# Minibinder design against a DUF6894 family protein

The target is a DUF6894 family protein from the Rhizobium/Agrobacterium group.

Target sequence: MPRYVFHVRTRHRLERDKEGGLFTSADAAHVTAIMAARDMAAQDQLSGTLDLEKRIEICDEGDRCVATVWLTTVAGL

Starting binder: SRREELESILSFLEDMHEVIKEFPELFSAKNIFEVLDSLLEQAKFPRNEEDKEIYIRIKNLIEKMKKEISSQ

Backbone model:
């Protein structure tokens, strides 16, 4: 199974995901990232800390980014 | 265990179903069908009656999701 990492980027920081997960495809990883972004956005909205530039970058083992999920997209902004 | 694997698949499907309803514009039928087909293949071959019960729930949810997407 291919491995994908989910880096969290904001305007000024990149939090690298060193472990990632195993997925059958990039599509499965992308679905997982959308679900994670929704949870993160809900948590950040409740605490009043939602960063408009916060996003999850889905990258393969070669560190090539194959998709990006913006938290604003799943927060309705 | 096989039961834990099947429960994990069912939980993922329930979450995925909810997110698709909330953000239908983020998904295409192609993306969804590929994921659903892969999960159904992973869920095959329950080992006992409890596993069989979970497998049937997985299969039914996948079929429901496919019908909902196809009607759009």
């Amino acid at each position: 199974m291919p491995r994908y990492v989910f880096h969290v980027r904001t305007r000024h920081r990149l939090e690298r995901d060193k472990e990632g997960g195993l997925f059958t495809s990039a599509d499965a990883a992308h679905v997982t990232a959308i679900m994670a972004a929704r949870d993160m956005a809900a948590q950040d909205q409740l605490s009043g800390t939602l960063d408009l530039e916060k996003r999850i970058e889905i990258c393969d083992e070669g560190d090539r980014c194959v998709a990006t999920v913006w938290l604003t997209t799943v927060a309705g902004l | 265990s096989r039961r834990e694997e099947l429960e994990s698949i069912l939980s993922f499907l329930e979450d995925m179903h909810e997110v698709i309803k909330e953000f239908p514009e983020l998904f295409s039928a192609k993306n969804i069908f590929e994921v659903l087909d892969s999960l159904l293949e992973q869920a095959k071959f329950p080992r006992n009656e409890e596993d069989k019960e979970i497998y049937i729930r997985i299969k039914n949810l996948i079929e429901k999701m496919k019908k909902e997407i196809s009607s759009q």

All structures here are computed, and every statement about binding is a prediction from a modeled interface, not a measurement.

## 1. V19I+F23N

Binder Val19, in helix 1, rests against target Met35 and Arg38. Binder Phe23, in the following loop, lies against target Arg38 and Val74.

When it comes to V19I+F23N, predicted binding gets much worse, and the starting design remains the incumbent. The variant cannot be placed reliably on the target. Isoleucine may crowd its site, or the small, polar asparagine may fail to cover the surface that the ring did.

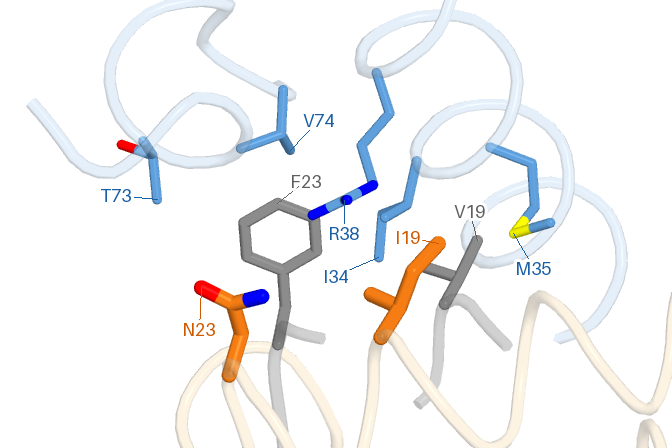
V19I+F23N beside target Met35, Arg38 and Val74, with old side chains in gray, new ones in orange and target residues in blue. These views use one predicted model apiece and draw its polar contacts as dashes; the text goes by what most predictions agree on, which may be fewer bonds.

## 2. D15M+V35Y+Q42Y

Binder Asp15 in helix 1 grazes target Met35. In binder helix 2, Val35 sits against target Ala28, while Gln42 just reaches target Met1 and Thr24.

The read on D15M+V35Y+Q42Y is a probable large loss in affinity, so the incumbent stays. No trustworthy binding position emerges. All three replacements are larger, and a tyrosine at binder position 35 may hold the helix away from the target, though its effect is not isolated.

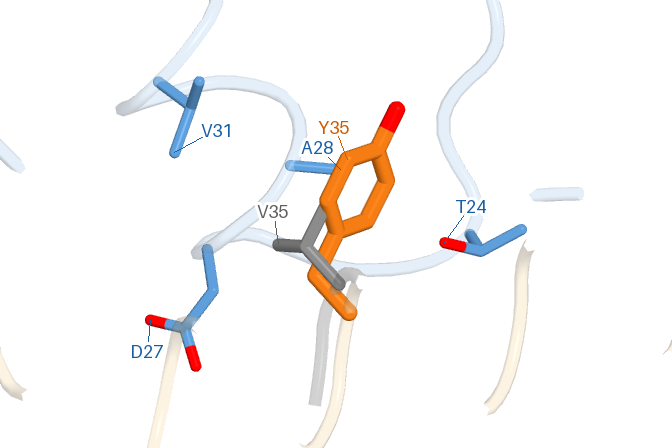
V35Y, laid onto the earlier design's pose, near target Thr24, Asp27, Ala28 and Val31.

## 3. E18F+E22D+F27I

Binder Glu18 and Glu22, a turn apart on helix 1, form salt bridges with target Arg38. The binder's loop residue Phe27 covers target Val31 and Ile34.

It would seem that E18F+E22D+F27I leaves predicted affinity lower, and the changes are dropped. How the variant docks is uncertain. Removing one acid and shortening the other plausibly weakens the pairing with the arginine, and isoleucine offers less nonpolar surface than phenylalanine.

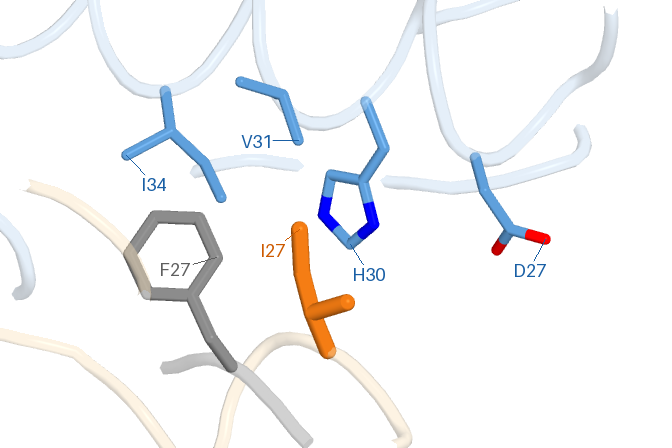
F27I beside target Asp27, His30, Val31 and Ile34.

## 4. E18I+E22Q+E34R

Binder Glu18 and Glu22 pair with target Arg38. Binder Glu34, in helix 2, sits close to the like charge of target Asp27.

As a result of E18I+E22Q+E34R, predicted affinity decreases, and the incumbent is kept. The model finds no dependable arrangement. An arginine could in principle attract target Asp27, but any such benefit may be outweighed by losing the acids that face target Arg38.

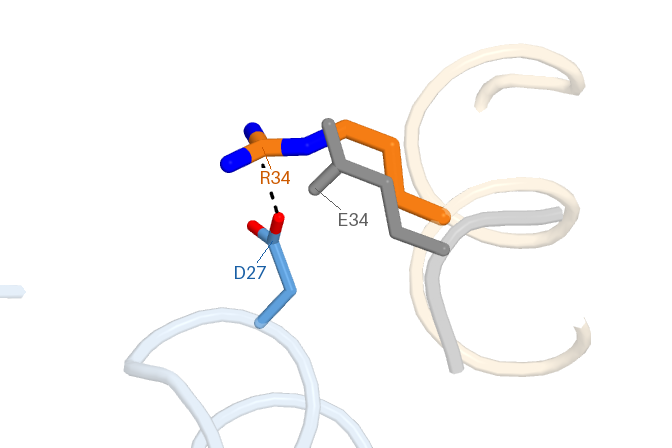
E34R near target Asp27.

## 5. M16L+S38N

Binder Met16 in helix 1 touches target Val31, and binder Ser38 in helix 2 touches target Thr24.

With M16L+S38N tried, binding rises sharply, per the model, and this variant becomes the incumbent. Binder Leu16 contacts target Val31 and Met35, binder Asn38 hydrogen-bonds to target Thr24, and binder Ile32 now meets target Val31. Meanwhile, binder Glu18 and Phe23 lose their contacts with target Arg38, and binder Val19 leaves target Met35.

The binder appears to settle a little differently. Asparagine's longer polar reach may suit the target loop, but neither change can be credited alone.

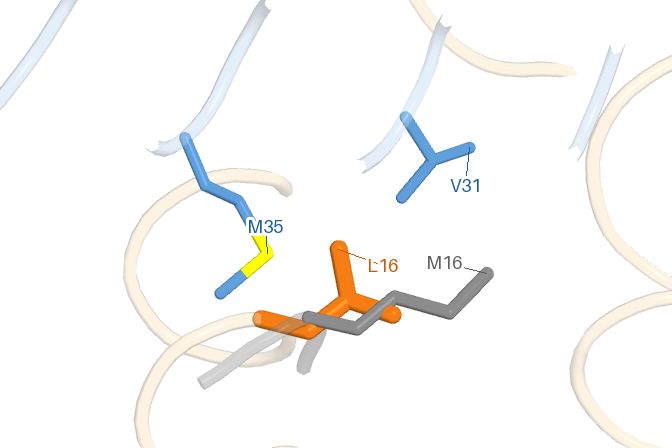
M16L beside target Val31 and Met35.

## 6. D15N+F23S+F27W

Binder Asp15 only brushes target Met35. In the binder's loop, Phe23 rests on target Val74 and Phe27 on target Ile34.

For D15N+F23S+F27W, predicted binding gets much worse, and the incumbent stands. The complex is too uncertain to show new contacts. Serine gives up a broad nonpolar face, while tryptophan may be too wide for the space that phenylalanine fills.

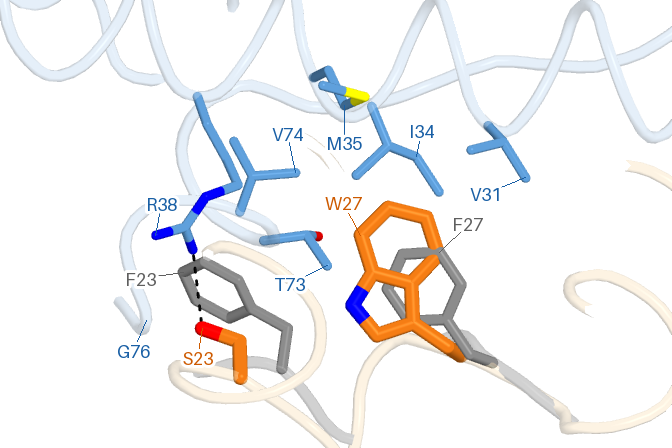
F23S+F27W near target Val31, Ile34, Met35, Arg38 and Val74.

## 7. L16W+N31E

Binder Leu16 lies against target Val31 and Met35. Binder Asn31, early in helix 2, lightly touches target Asp27 and Val31.

The likely verdict on L16W+N31E is a large loss in predicted affinity, so neither change is kept. No reliable docking is found. Tryptophan may overfill the nonpolar center of the interface, and glutamate would bring a negative charge close to target Asp27.

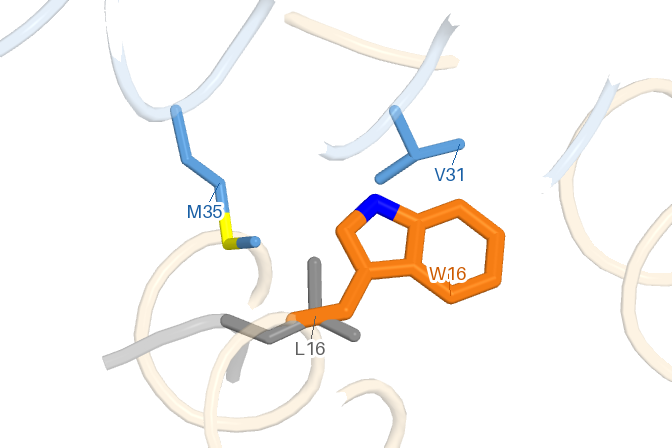
L16W beside target Val31 and Met35.

## 8. F12L+F23G+L26D

Binder Phe12 in helix 1 covers target Met35. The binder's loop residues Phe23 and Leu26 lean on target Val74 and Thr73, respectively.

It appears that F12L+F23G+L26D leaves predicted affinity far lower, and the incumbent is unchanged. The variant has no convincing position on the target. Each change removes nonpolar surface, a plausible cause, and glycine may also loosen the loop.

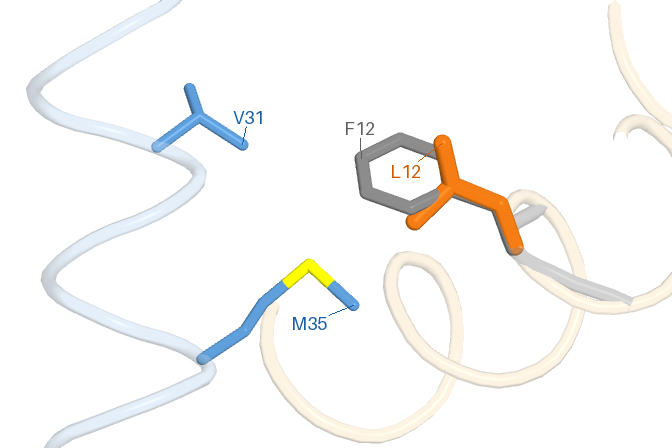
F12L, laid onto the earlier design's pose, beside target Val31 and Met35.

## 9. L16M+E34S+N38S

Binder Leu16 contacts target Val31 and Met35, binder Glu34 has no consistent partner, and binder Asn38 hydrogen-bonds to target Thr24.

Following L16M+E34S+N38S, computed affinity decreases steeply, and the variant is set aside. Binder Met16 keeps the leucine's partners, Ser34 hydrogen-bonds to target Ser25, and Ser38 hardly reaches target Thr24. Binder Val19, Phe27 and Asn31 regain target Met35, Val31 and Asp27, respectively, while binder Ile32 loses target Val31.

Since position 16 keeps its contacts, suspicion falls on the shortened side chains of helix 2. The contacts alone do not explain so large a drop.

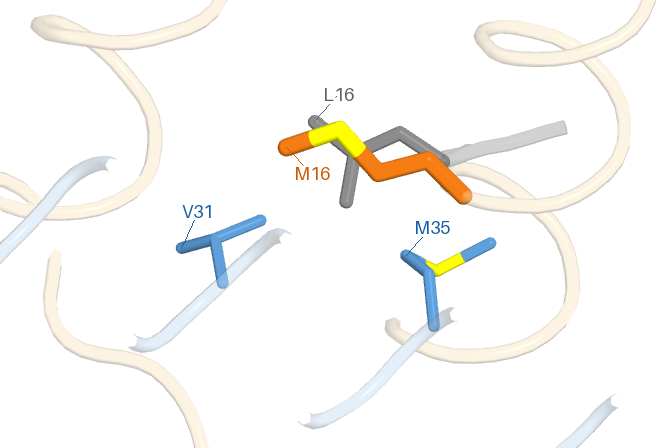
L16M beside target Val31 and Met35.

## 10. L16I+F23K

Binder Leu16 sits against target Val31 and Met35, and binder Phe23 against target Val74.

With L16I+F23K in place, binding drops heavily, per the model, and the incumbent stays. The bound arrangement is unresolved. Lysine would put a positive charge near target Arg38, and isoleucine, which branches next to the backbone, may fit the helix less well than leucine.

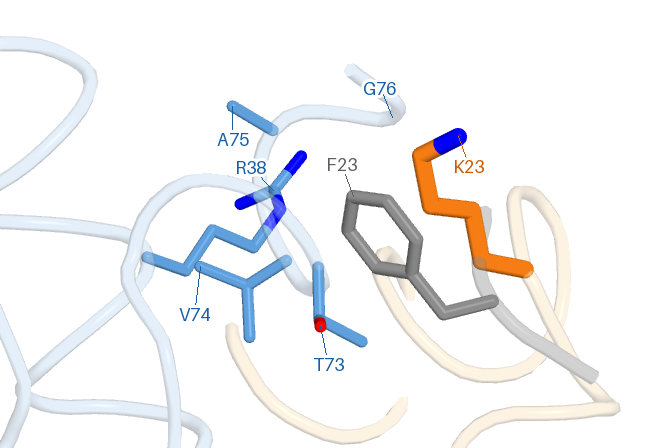
F23K near target Arg38, Thr73 and Val74.

## 11. E22K+L26Y

Binder Glu22 forms a salt bridge with target Arg38, and binder Leu26 touches target Thr73.

When it comes to E22K+L26Y, predicted binding gets far worse, so both changes are discarded. The model cannot seat the variant with confidence. Reversing the charge likely turns attraction to the arginine into repulsion, and tyrosine may be too bulky for the leucine's site.

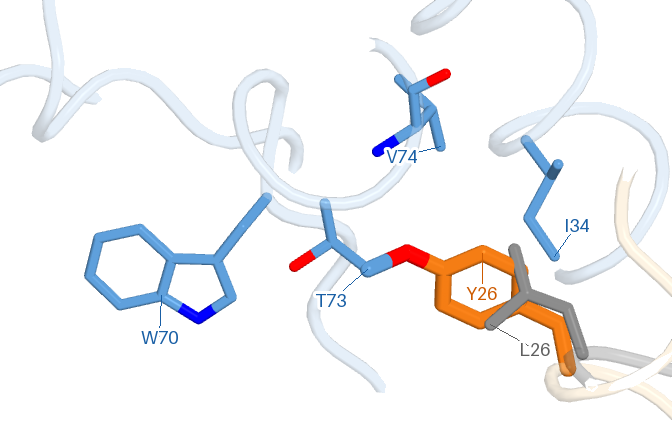
L26Y near target Ile34, Trp70, Thr73 and Val74.

## 12. L16M+K30S+N31G

Binder Leu16 contacts target Val31 and Met35. At the start of binder helix 2, Lys30 skims target Asp27, and Asn31 skims target Asp27 and Val31.

The read on L16M+K30S+N31G is a probable gain in affinity, making this the incumbent. Binder Met16 keeps the same partners, Ser30 hydrogen-bonds to target Asp27, and Gly31 lies lightly against target Asp27, Ala28 and Val31. Binder Val19 regains target Met35, binder Phe27 regains target Val31, and binder Glu34 hydrogen-bonds to target Thr24. Binder Asn38 loses its bond to that threonine, and binder Ile32 loses target Val31.

Smaller side chains may let helix 2 approach more closely. The gain also suggests that methionine alone was not the trouble in step 9.

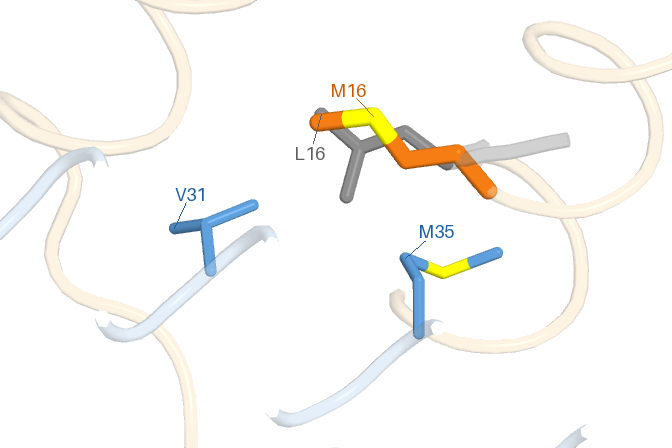
L16M with target Val31 and Met35.

## 13. F23Y+L26I+S28N

All three positions are in the binder's loop. Phe23 rests on target Val74, Leu26 rests on target Thr73, and Ser28 just reaches target Asp27.

It would seem that F23Y+L26I+S28N leaves predicted affinity much lower, and the incumbent is retained. No reliable complex emerges, so there are no contacts to explain the loss. The changes are chemically modest, which suggests that the loop depends on precise side-chain shapes.

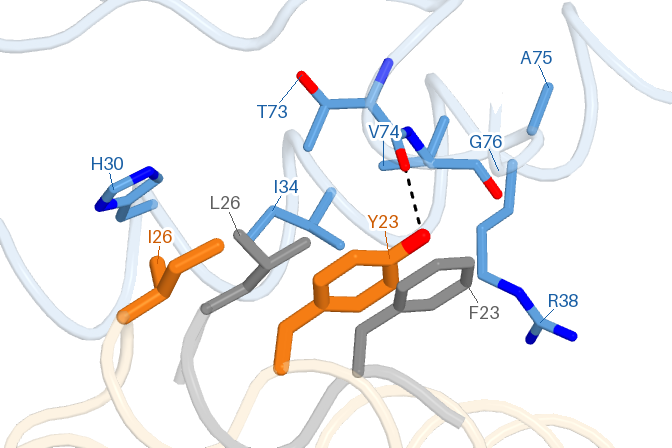
F23Y+L26I near target Ile34, Arg38, Thr73 and Val74.

## 14. V19A+S30K+I69V

Binder Val19 contacts target Met35 and Arg38, and binder Ser30 hydrogen-bonds to target Asp27. Binder Ile69, in helix 3, has no lasting contact with the target.

As a result of V19A+S30K+I69V, predicted affinity increases, and this variant takes over as the incumbent. Binder Ala19 keeps the valine's partners, Lys30 lies against target Asp27 and forms a salt bridge with it, and Val69 stays out of the interface. Binder Phe27 now reaches target Met35, and binder Glu34 trades its hydrogen bond to target Thr24 for a packing contact.

Alanine may make room for closer packing around target Met35. Lysine, which only skimmed the aspartate earlier, may be better placed now that binder Gly31 is beside it. Their shares of the gain cannot be separated.

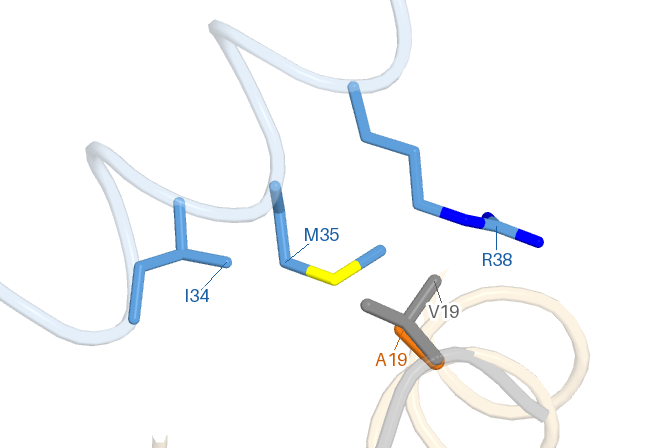
V19A beside target Ile34, Met35 and Arg38.

## 15. D15E+E34Y

Binder Asp15 sits near the like charge of target Asp39. Binder Glu34 lies against target Thr24 and hydrogen-bonds to target Ser25.

With D15E+E34Y tried, binding falls a long way, per the model, and the incumbent stays. Binder Glu15 gains a salt bridge with target Arg38, while binder Tyr34 rests on target Thr24 and Ser25 without the hydrogen bond. A bulky ring may suit this polar loop poorly, but the contacts do not account for the size of the loss. A new salt bridge is no guarantee of a better prediction.

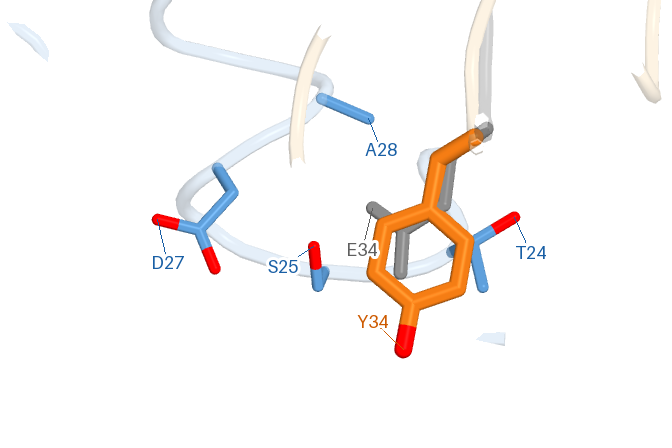
E34Y near target Thr24, Ser25, Asp27 and Ala28.

## 16. A19N+I32L+V35F

Binder Ala19 contacts target Met35 and Arg38. In binder helix 2, Ile32 grazes target Val31, and Val35 fits against target Ala28 and Val31.

For A19N+I32L+V35F, predicted binding gets much worse, and the changes are not kept. Binder Asn19 retains its partners and adds a hydrogen bond to target Arg38. Binder Leu32 meets target Val31, binder Phe35 meets target Phe23 and Val31, and binder Leu26 gains target Ile34.

However, binder position 35 no longer packs against target Ala28, binder Lys30 loses its packing against target Asp27, and binder Glu34 loses its packing against target Thr24. The ring may push helix 2 outward, which would also fit the result with tyrosine in step 2.

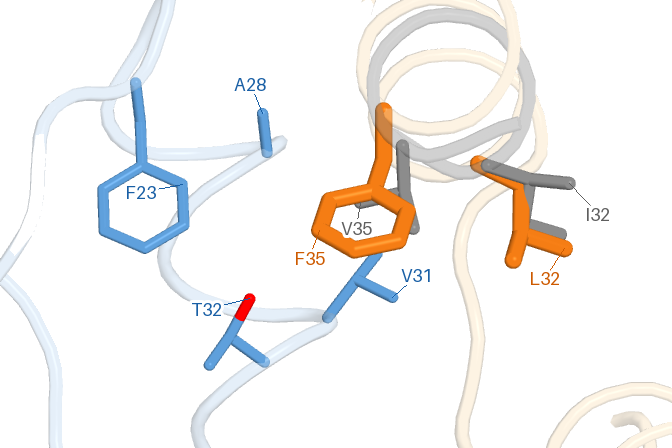
V35F+I32L near target Phe23, Ala28, Val31 and Thr32.

## The resulting design

The best design is the incumbent from step 14. It differs from the start by V19A+N31G+S38N+I69V, has a confidently modeled interface, and is predicted to bind far better than the starting binder.

Final sequence: SRREELESILSFLEDMHEAIKEFPELFSAKGIFEVLDNLLEQAKFPRNEEDKEIYIRIKNLIEKMKKEVSSQ

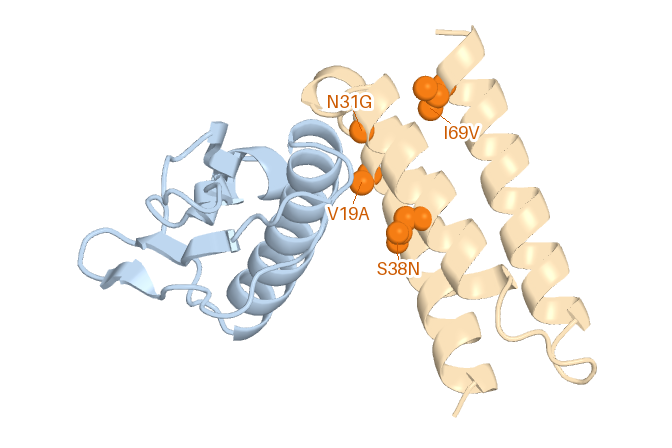
The whole final complex, with the target in pale blue, the binder in pale orange and side chains that differ from the start as orange spheres.

## What the target wants

Every step combines several changes, so these preferences are inferences. The predictions favor a nonpolar core over target Val31, Ile34 and Met35, supplied by binder Phe12, Phe27, methionine or leucine at 16, and a small residue such as alanine at 19. They also favor keeping binder Phe23 and Leu26 against target Val74 and Thr73, since every variant that replaces either fares far worse.

Around that core, the predictions favor binder Glu22 opposite target Arg38, and lysine or serine at binder position 30 opposite target Asp27. On binder helix 2, they favor Gly31 and Val35 near target Ala28 and Val31, and Glu34 beside target Thr24 and Ser25. Binder Asn38 is present in every improved design, although its hydrogen bond does not persist.

The predictions weigh against aromatic rings at binder positions 16, 34 and 35, against positive charge near target Arg38, and against altering the nonpolar side chains of the binder's loop. Overall, they favor a close fit with compact side chains over bulkier ones that add contacts.